Researcher: The target is a DUF3181 family protein from Cyanophyceae, possibly a single domain of it, and the design is a 65-residue minibinder.

The target's sequence is MSYSAPIEAIESLAANIGEAVYMDVAKWHLYLNDAKLHTLVAQRLYPIVEDDRISTSEINRVLQDIPIPLGAGRQQVPLLALIPETCINSLIRVLEDFQESF

The binder starts as SNEEMFDVLFDLIKNSESFEEIKEFLKENGLEKYIDEFEDAFEEFKENGYSDIFIKAFLRQFLGV

Structure prediction before any mutation:
């Protein structure tokens, strides 16, 4: 985490991400705030907002690199694989709205 | 408390061989209306080997913790 990102800004972004984005697990929508993944995701996405690089391809790259353990932790899937495309679209809007507060 | 209930249910879902113990806990704690949902979740988590992250997220959804 860079010292250029204030804690309140990260926490605000994380809250909005956590309410907007869910993992599609079997028949359940498990929101990132309930999974306690929202702060990590906000921290990882903050640079693409700060650098004005908000795009589907940049978001996908970030989410691809967050491993989610399965089973006893011997298997992993990327977080991107669990997130429906409609949530990616919502996430773009969350990031764009957050960027306007700069 | 909902935090104590969360801890017990997490341990039960993760460690129980069958749903019976979870079902009795739900009845004892006024959560009977969620029994079918919890049974579906238990079977899915056991069959597919889901992580603690998914089990905890599921529980937070129902318990508000």
């Amino acid at each position: 985490m860079s010292y250029s990102a204030p804690i309140e800004a990260i926490e605000s972004l994380a809250a909005n991400i956590g309410e907007a984005v869910y993992m599609d697990v079997a028949k359940w929508h498990l929101y990132l705030n309930d999974a306690k993944l929202h702060t990590l995701v906000a921290q990882r996405l903050y640079p693409i907002v700060e650098d004005d690089r908000i795009s589907t391809s940049e978001i996908n790259r970030v989410l691809q690199d967050i491993p989610i353990p399965l089973g006893a932790g011997r298997q992993q899937v990327p977080l991107l694989a669990l997130i429906p495309e409609t949530c990616i679209n919502s996430l773009i809007r969350v990031l764009e709205d957050f960027q306007e507060s700069f | 408390s909902n935090e104590e209930m969360f801890d017990v249910l997490f341990d039960l879902i993760k460690n129980s061989e069958s749903f019976e113990e979870i079902k009795e806990f739900l009845k004892e704690n006024g959560l009977e209306k969620y029994i079918d949902e919890f049974e579906d979740a238990f079977e899915e988590f056991k069959e597919n080997g889901y992580s603690d992250i998914f089990i905890k997220a599921f529980l937070r959804q129902f318990l508000g913790v």

What does the site look like?

Modeller: The target's strands contribute M23, V25, W28, H29, L30, Y31, I68 and P69, its loops A26, K27, K36, L70, G71 and A72, and its helices D34, A35, L37 and L82. The binder faces them with its third and fourth helices and the loop between. The structures and the binding outcomes are all computational predictions, not measurements.

Researcher: In the binder, what happens with F to E at position 54 and Q to N at position 61?

Modeller: The mutant ranks far worse, with no reliable placement on the target. In the fourth helix, F54 nestles among the target's M23, V25, L30, I68, L70 and L82, while Q61 only grazes the site. Burying a charge in that hydrophobic patch is probably costly, though both substitutions may contribute.

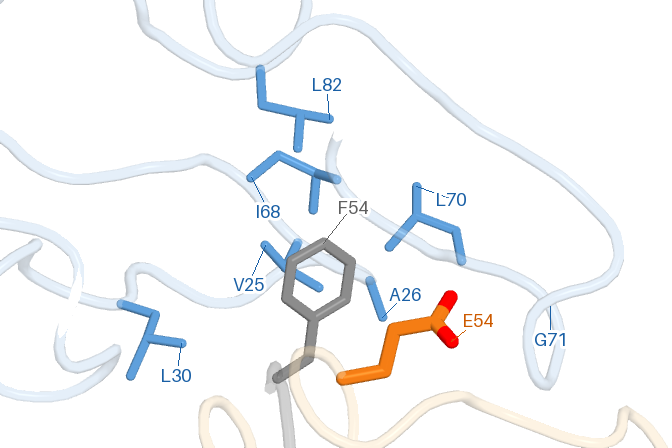
F to E at binder position 54 near target V25, L30, I68, L70 and L82, with the old side chain gray, the new orange and target residues blue. Throughout, dashed lines are the polar contacts of just the one model drawn; the text goes by what most predictions agree on, which may be fewer bonds.

Researcher: And A to R at position 57 with R to A at position 60?

Modeller: Predicted affinity is much lower, and the binding mode becomes uncertain. A57 fits against the target's L30, D34 and A35, where arginine may lack room. Alanine at 60 also cannot make the side-chain hydrogen bond that R60 offers the backbone of target D34.

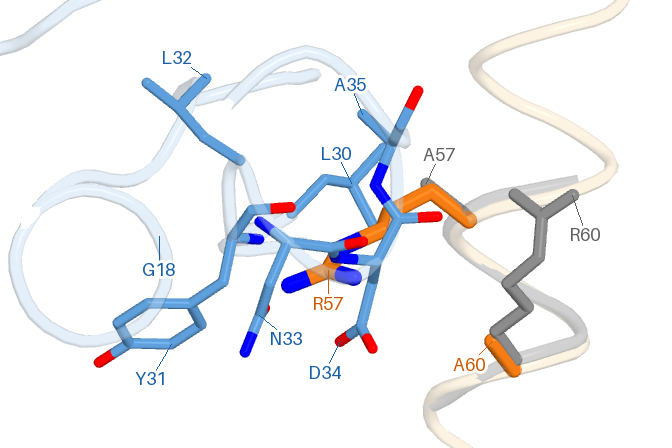
A to R at 57 and R to A at 60, overlaid on the earlier design's pose, near target L30, D34 and A35.

Researcher: What about D to Q at position 40 and I to L at position 53?

Modeller: It ranks about the same. Position 40 trades its salt bridge to target K27 for a hydrogen bond and leaves W28. Position 53 keeps target A35 and exchanges P69 for L37. The new contacts may simply offset the old, and the parent sequence stays.

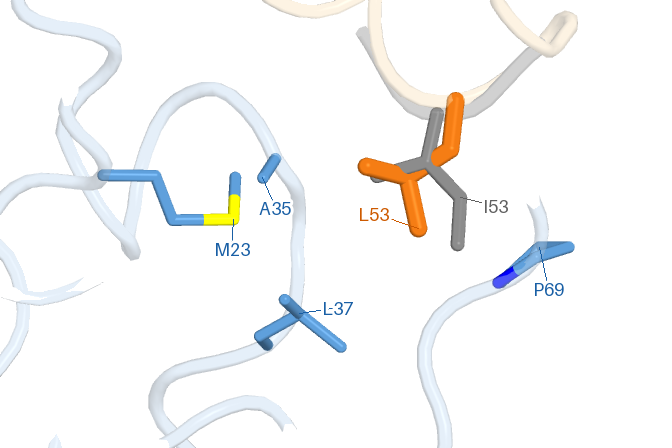
I to L at 53 near target A35, L37 and P69.

Researcher: How about E to D at position 37 with A to Y at position 41?

Modeller: That is predicted to weaken binding. Both third-helix positions still touch target W28, but the shorter aspartate loses the hydrogen bond E37 makes to it. Tyrosine adds bulk without finding a new partner, so either substitution could be responsible.

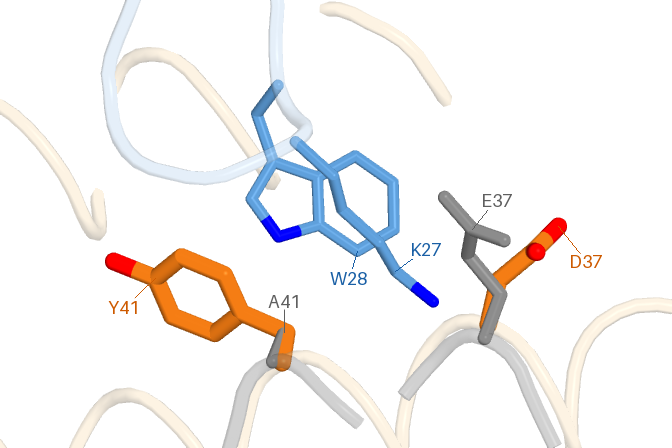
E to D at 37 and A to Y at 41 beside target K27 and W28.

Researcher: Take F to D at position 58 and R to H at position 60.

Modeller: This ranks far worse, and the model cannot settle on a complex. F58 lies against target W28, and aspartate replaces that aromatic contact with a charge. Histidine may also be too short to reach the backbone of target D34 as R60 does.

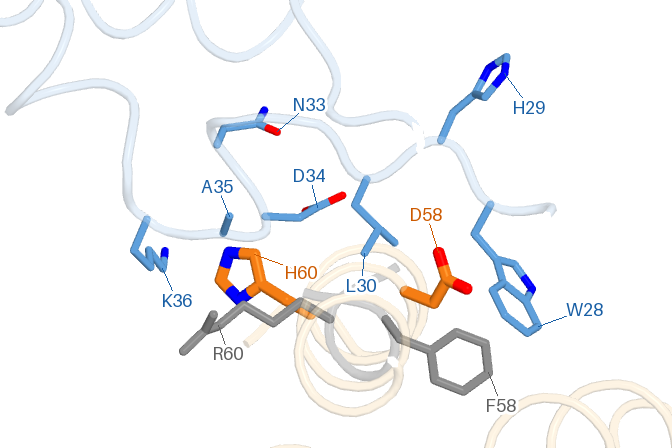
F to D at 58 and R to H at 60, overlaid on the earlier design's pose, near target W28, L30, D34 and K36.

Researcher: What about Y to W at position 50, F to E at 58 and R to W at 60?

Modeller: Predicted affinity is far lower, with no dependable pose. Y50, in the loop against target V25, grows bulkier, an acid replaces the ring beside target W28, and a rigid ring replaces the arginine beside target D34. Their effects cannot be separated.

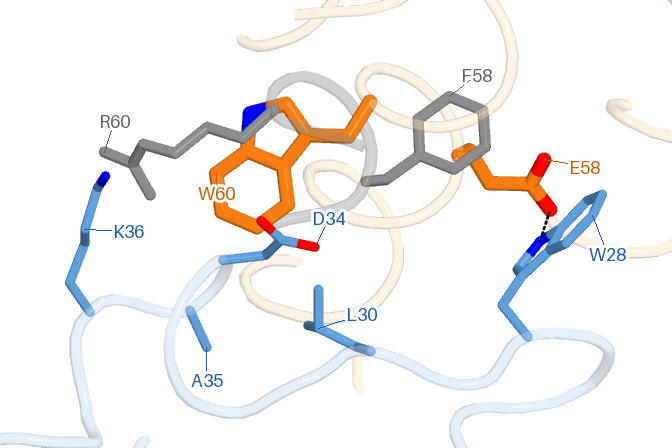
F to E at 58 and R to W at 60 near target W28, L30, D34 and K36.

Researcher: And Y to F at position 50 with I to L at position 55?

Modeller: The pair is predicted to strengthen binding, and this becomes the parent sequence. F50 keeps target V25 and adds W28 and L30, so losing the hydroxyl may let the ring settle into nonpolar surroundings. Position 55 makes no lasting contact but could affect the fourth helix's packing. Nearby, S51 gains target L70, I53 moves from target P69 to L37, and Q61 hydrogen-bonds to the backbone of target H29.

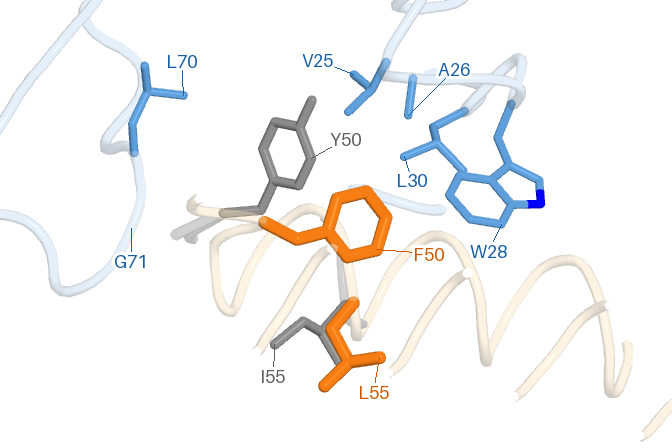
Y to F at 50 and I to L at 55, with target V25, W28, L30 and L70.

Researcher: From there, what do D to E at position 40 and A to S at position 57 do?

Modeller: The mutant ranks far worse, although both positions keep their partners, including the salt bridge to target K27. Elsewhere, F50 loses target L30, S51 loses L70, and I53 slips from L37 back to P69. Serine's hydroxyl may sit poorly against target L30 and A35, but the contacts do not account for so large a drop.

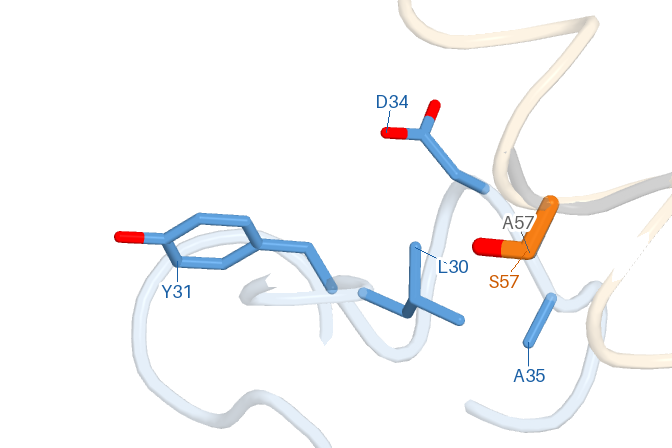
A to S at 57 near target L30, D34 and A35.

Researcher: What about E to S at position 20 and F to Q at position 62?

Modeller: Predicted affinity is essentially unchanged. Neither position engages the target consistently. F50 loses target L30 here too, which suggests that this contact alone is not decisive.

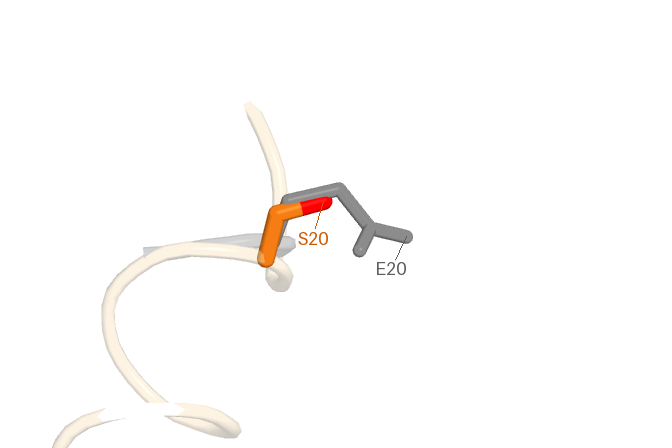
E to S at 20, with no target residue close enough to show.

Researcher: Consider E to F at position 37, G to L at 49 and K to D at 56.

Modeller: Together they are predicted to weaken binding sharply, leaving no trustworthy pose. In the parent sequence, E37 forms a salt bridge with target K27 and a hydrogen bond with W28, neither possible for phenylalanine. G49 bonds backbone to backbone with target G71, and leucine may strain that loop. K56 only brushes target D34, but an aspartate there could repel it.

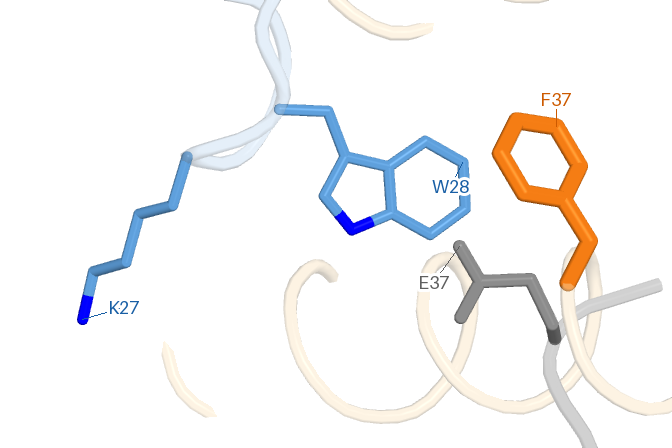
E to F at 37 beside target K27 and W28.

Researcher: And E to L at position 37 with G to Q at position 49?

Modeller: It ranks worse. Leucine still touches target W28 but gives up both the hydrogen bond and the salt bridge to K27. Q49 keeps the backbone bond to target G71, while F50 loses L30. The missing polar contacts at 37 are a plausible cause, though glycine's flexibility may matter too.

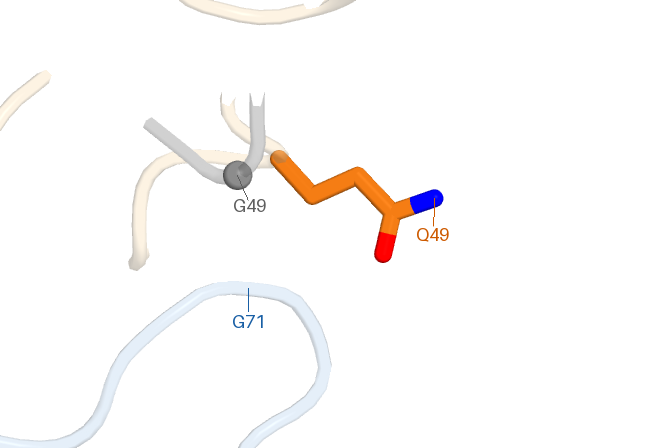
G to Q at 49 beside target G71.

Researcher: What about K to E at position 23, F to Y at 45 and I to L at 53?

Modeller: Predicted affinity is higher, and all three carry forward into the parent sequence. Binder positions 23 and 45, in the second and third helices, have no regular target partner, while 53 shifts from target L37 to A35. E37 loses its salt bridge to target K27, and G49 its bond to G71. These contacts do not explain the gain. Leucine at 53 also appears in the earlier neutral pair, so it cannot take the credit alone.

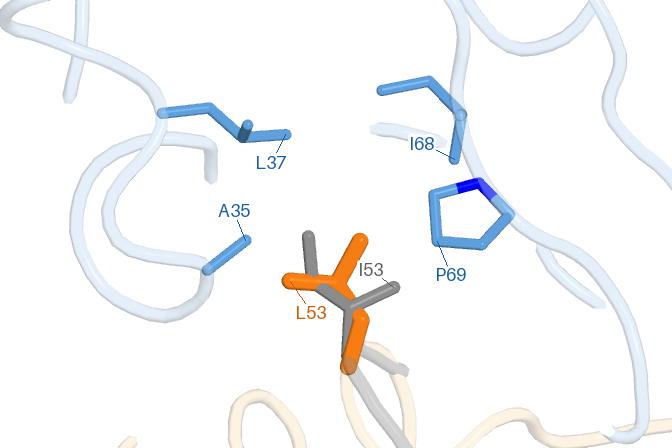
I to L at 53 near target A35, L37, I68 and P69.

Researcher: How do N to K at position 2 and F to Y at position 6 fare?

Modeller: They rank level with the parent sequence. Both sit in the first helix, away from the target, so the added charge and hydroxyl have nothing at the site to act on.

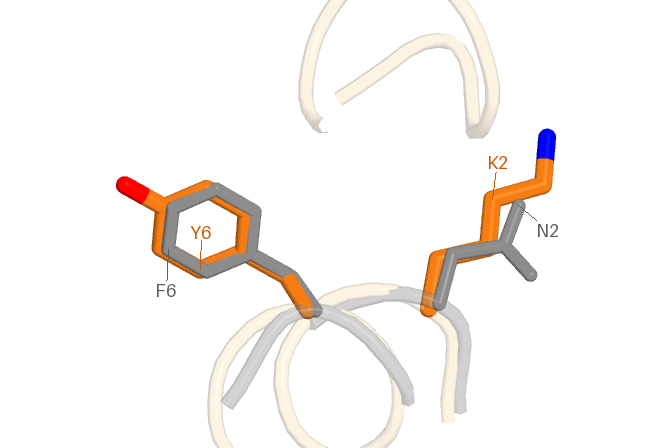
N to K at 2 and F to Y at 6, with no target residue within drawing range.

Researcher: And L to F at position 53 with F to E at position 54?

Modeller: They are predicted to weaken binding. F53 spreads from target A35 to L37, I68 and P69, but E54 retains only V25, L30 and L70, losing M23, I68 and L82. S51 gains target A72, and A57 loses D34. A pose survives glutamate at 54 in this background, yet the wider reach at 53 apparently cannot make up for a charge in the hydrophobic patch.

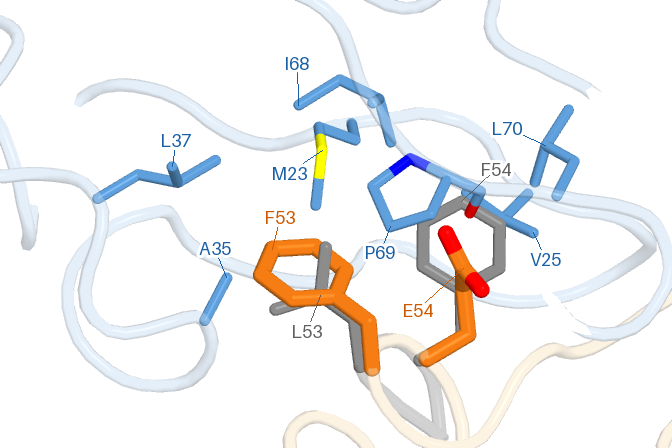
L to F at 53 and F to E at 54 near target M23, V25, A35, L37, I68 and L70.

Researcher: What about N to K at position 2, E to S at 3 and E to S at 20?

Modeller: Predicted affinity holds steady. The binder becomes less negative, but only at positions in its first two helices that stay clear of the target.

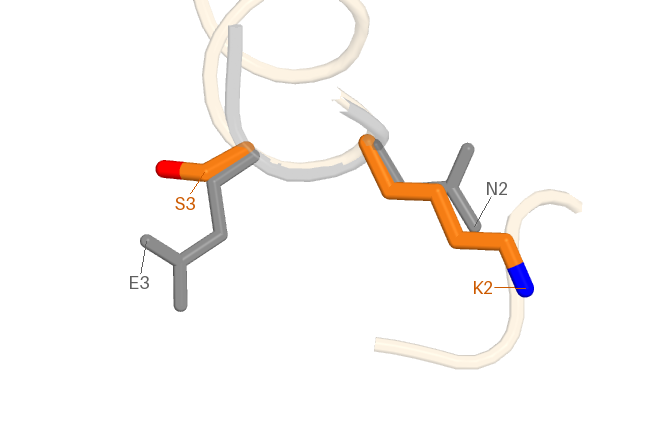
N to K at 2 and E to S at 3, with no target residue nearby.

Researcher: And N to K at position 2, S to D at 18 and E to S at 20?

Modeller: The ranking is about the same. The new acid at 18 lies in a loop off the interface, and the other two positions also lack target partners.

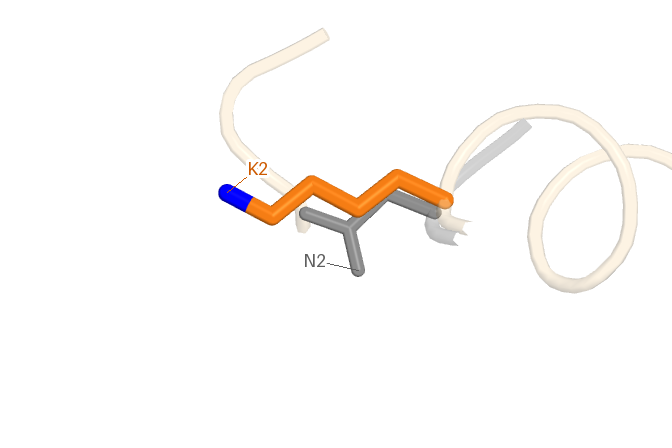
N to K at 2, with no target residue near enough to draw.

Researcher: What about E to S at both positions 3 and 20?

Modeller: There is no appreciable change in predicted binding, so the parent sequence stays. Neither glutamate holds on to the target, and their charges seem dispensable.

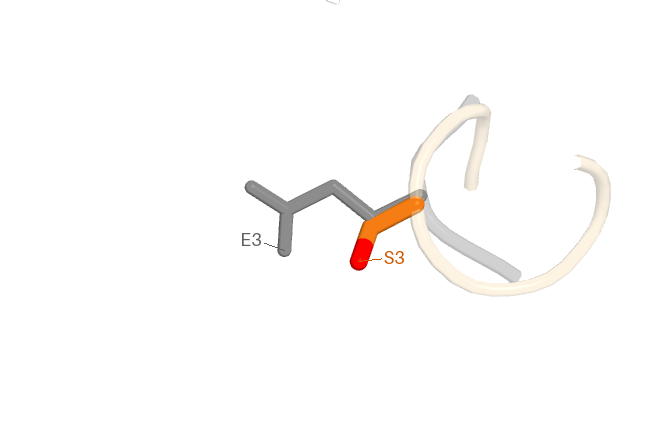
E to S at 3, with no target residue in view.

Researcher: And Y to F at position 45, L to I at 53 and F to L at 54?

Modeller: The mutant ranks worse. L54 keeps target M23, V25 and L30 but loses I68, L70 and L82, suggesting that leucine is too small to span the patch. I53 trades target A35 for L37 and P69, S51 gains P69, and E37 regains its salt bridge to K27. Position 45 remains out of contact. Reversing the earlier substitutions at 45 and 53 may also contribute.

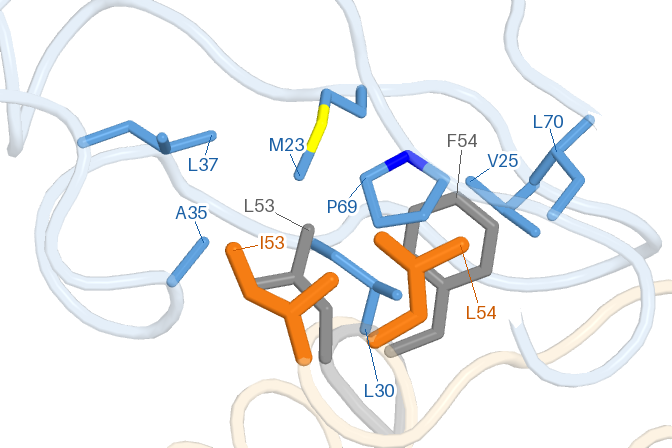
L to I at 53 and F to L at 54 near target M23, V25, L30, L37, P69 and L70.

Researcher: Which design comes out best overall?

Modeller: The one carrying K to E at position 23, F to Y at 45, Y to F at 50, I to L at 53 and I to L at 55. It ranks better than the start, with a confidently predicted interface.

Its sequence is SNEEMFDVLFDLIKNSESFEEIEEFLKENGLEKYIDEFEDAFEEYKENGFSDLFLKAFLRQFLGV

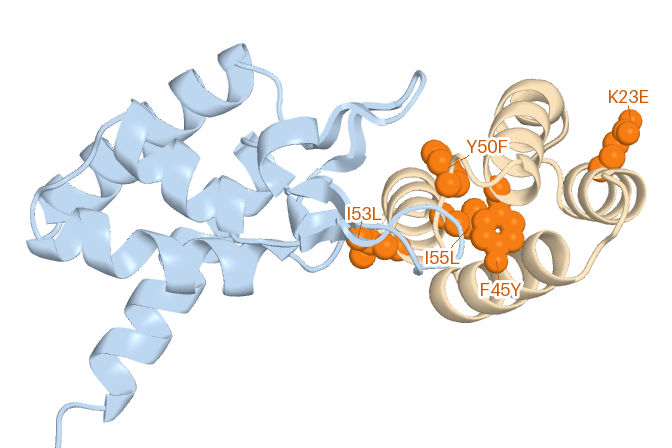
The whole final complex, with the target pale blue, the binder pale orange and side chains that differ from the start as orange spheres.

Researcher: What does this target want from a binder?

Modeller: The predictions favor a large hydrophobic ring at binder position 54, spanning target M23, V25, L30, I68, L70 and L82, with phenylalanines at 50 and 58 against target W28. They favor leucine at 53 beside target A35 and a small nonpolar residue at 57.

Around that core, they favor glutamate at 37 to hydrogen-bond with target W28, a polar partner for target K27 at 40, and arginine at 60 to reach the backbone of target D34. In the best design, binder A41 and E44 also flank target W28, and Q61 bonds to the backbones of target H29 and Y31.

Positions away from the site, such as 2, 3, 6, 18 and 20, appear tolerant. Since the substitutions come in groups, individual preferences are inferences, but the predictions argue against acids at 54 or 58, a smaller side chain at 54, bulk or polarity at 57, and replacing E37 or R60.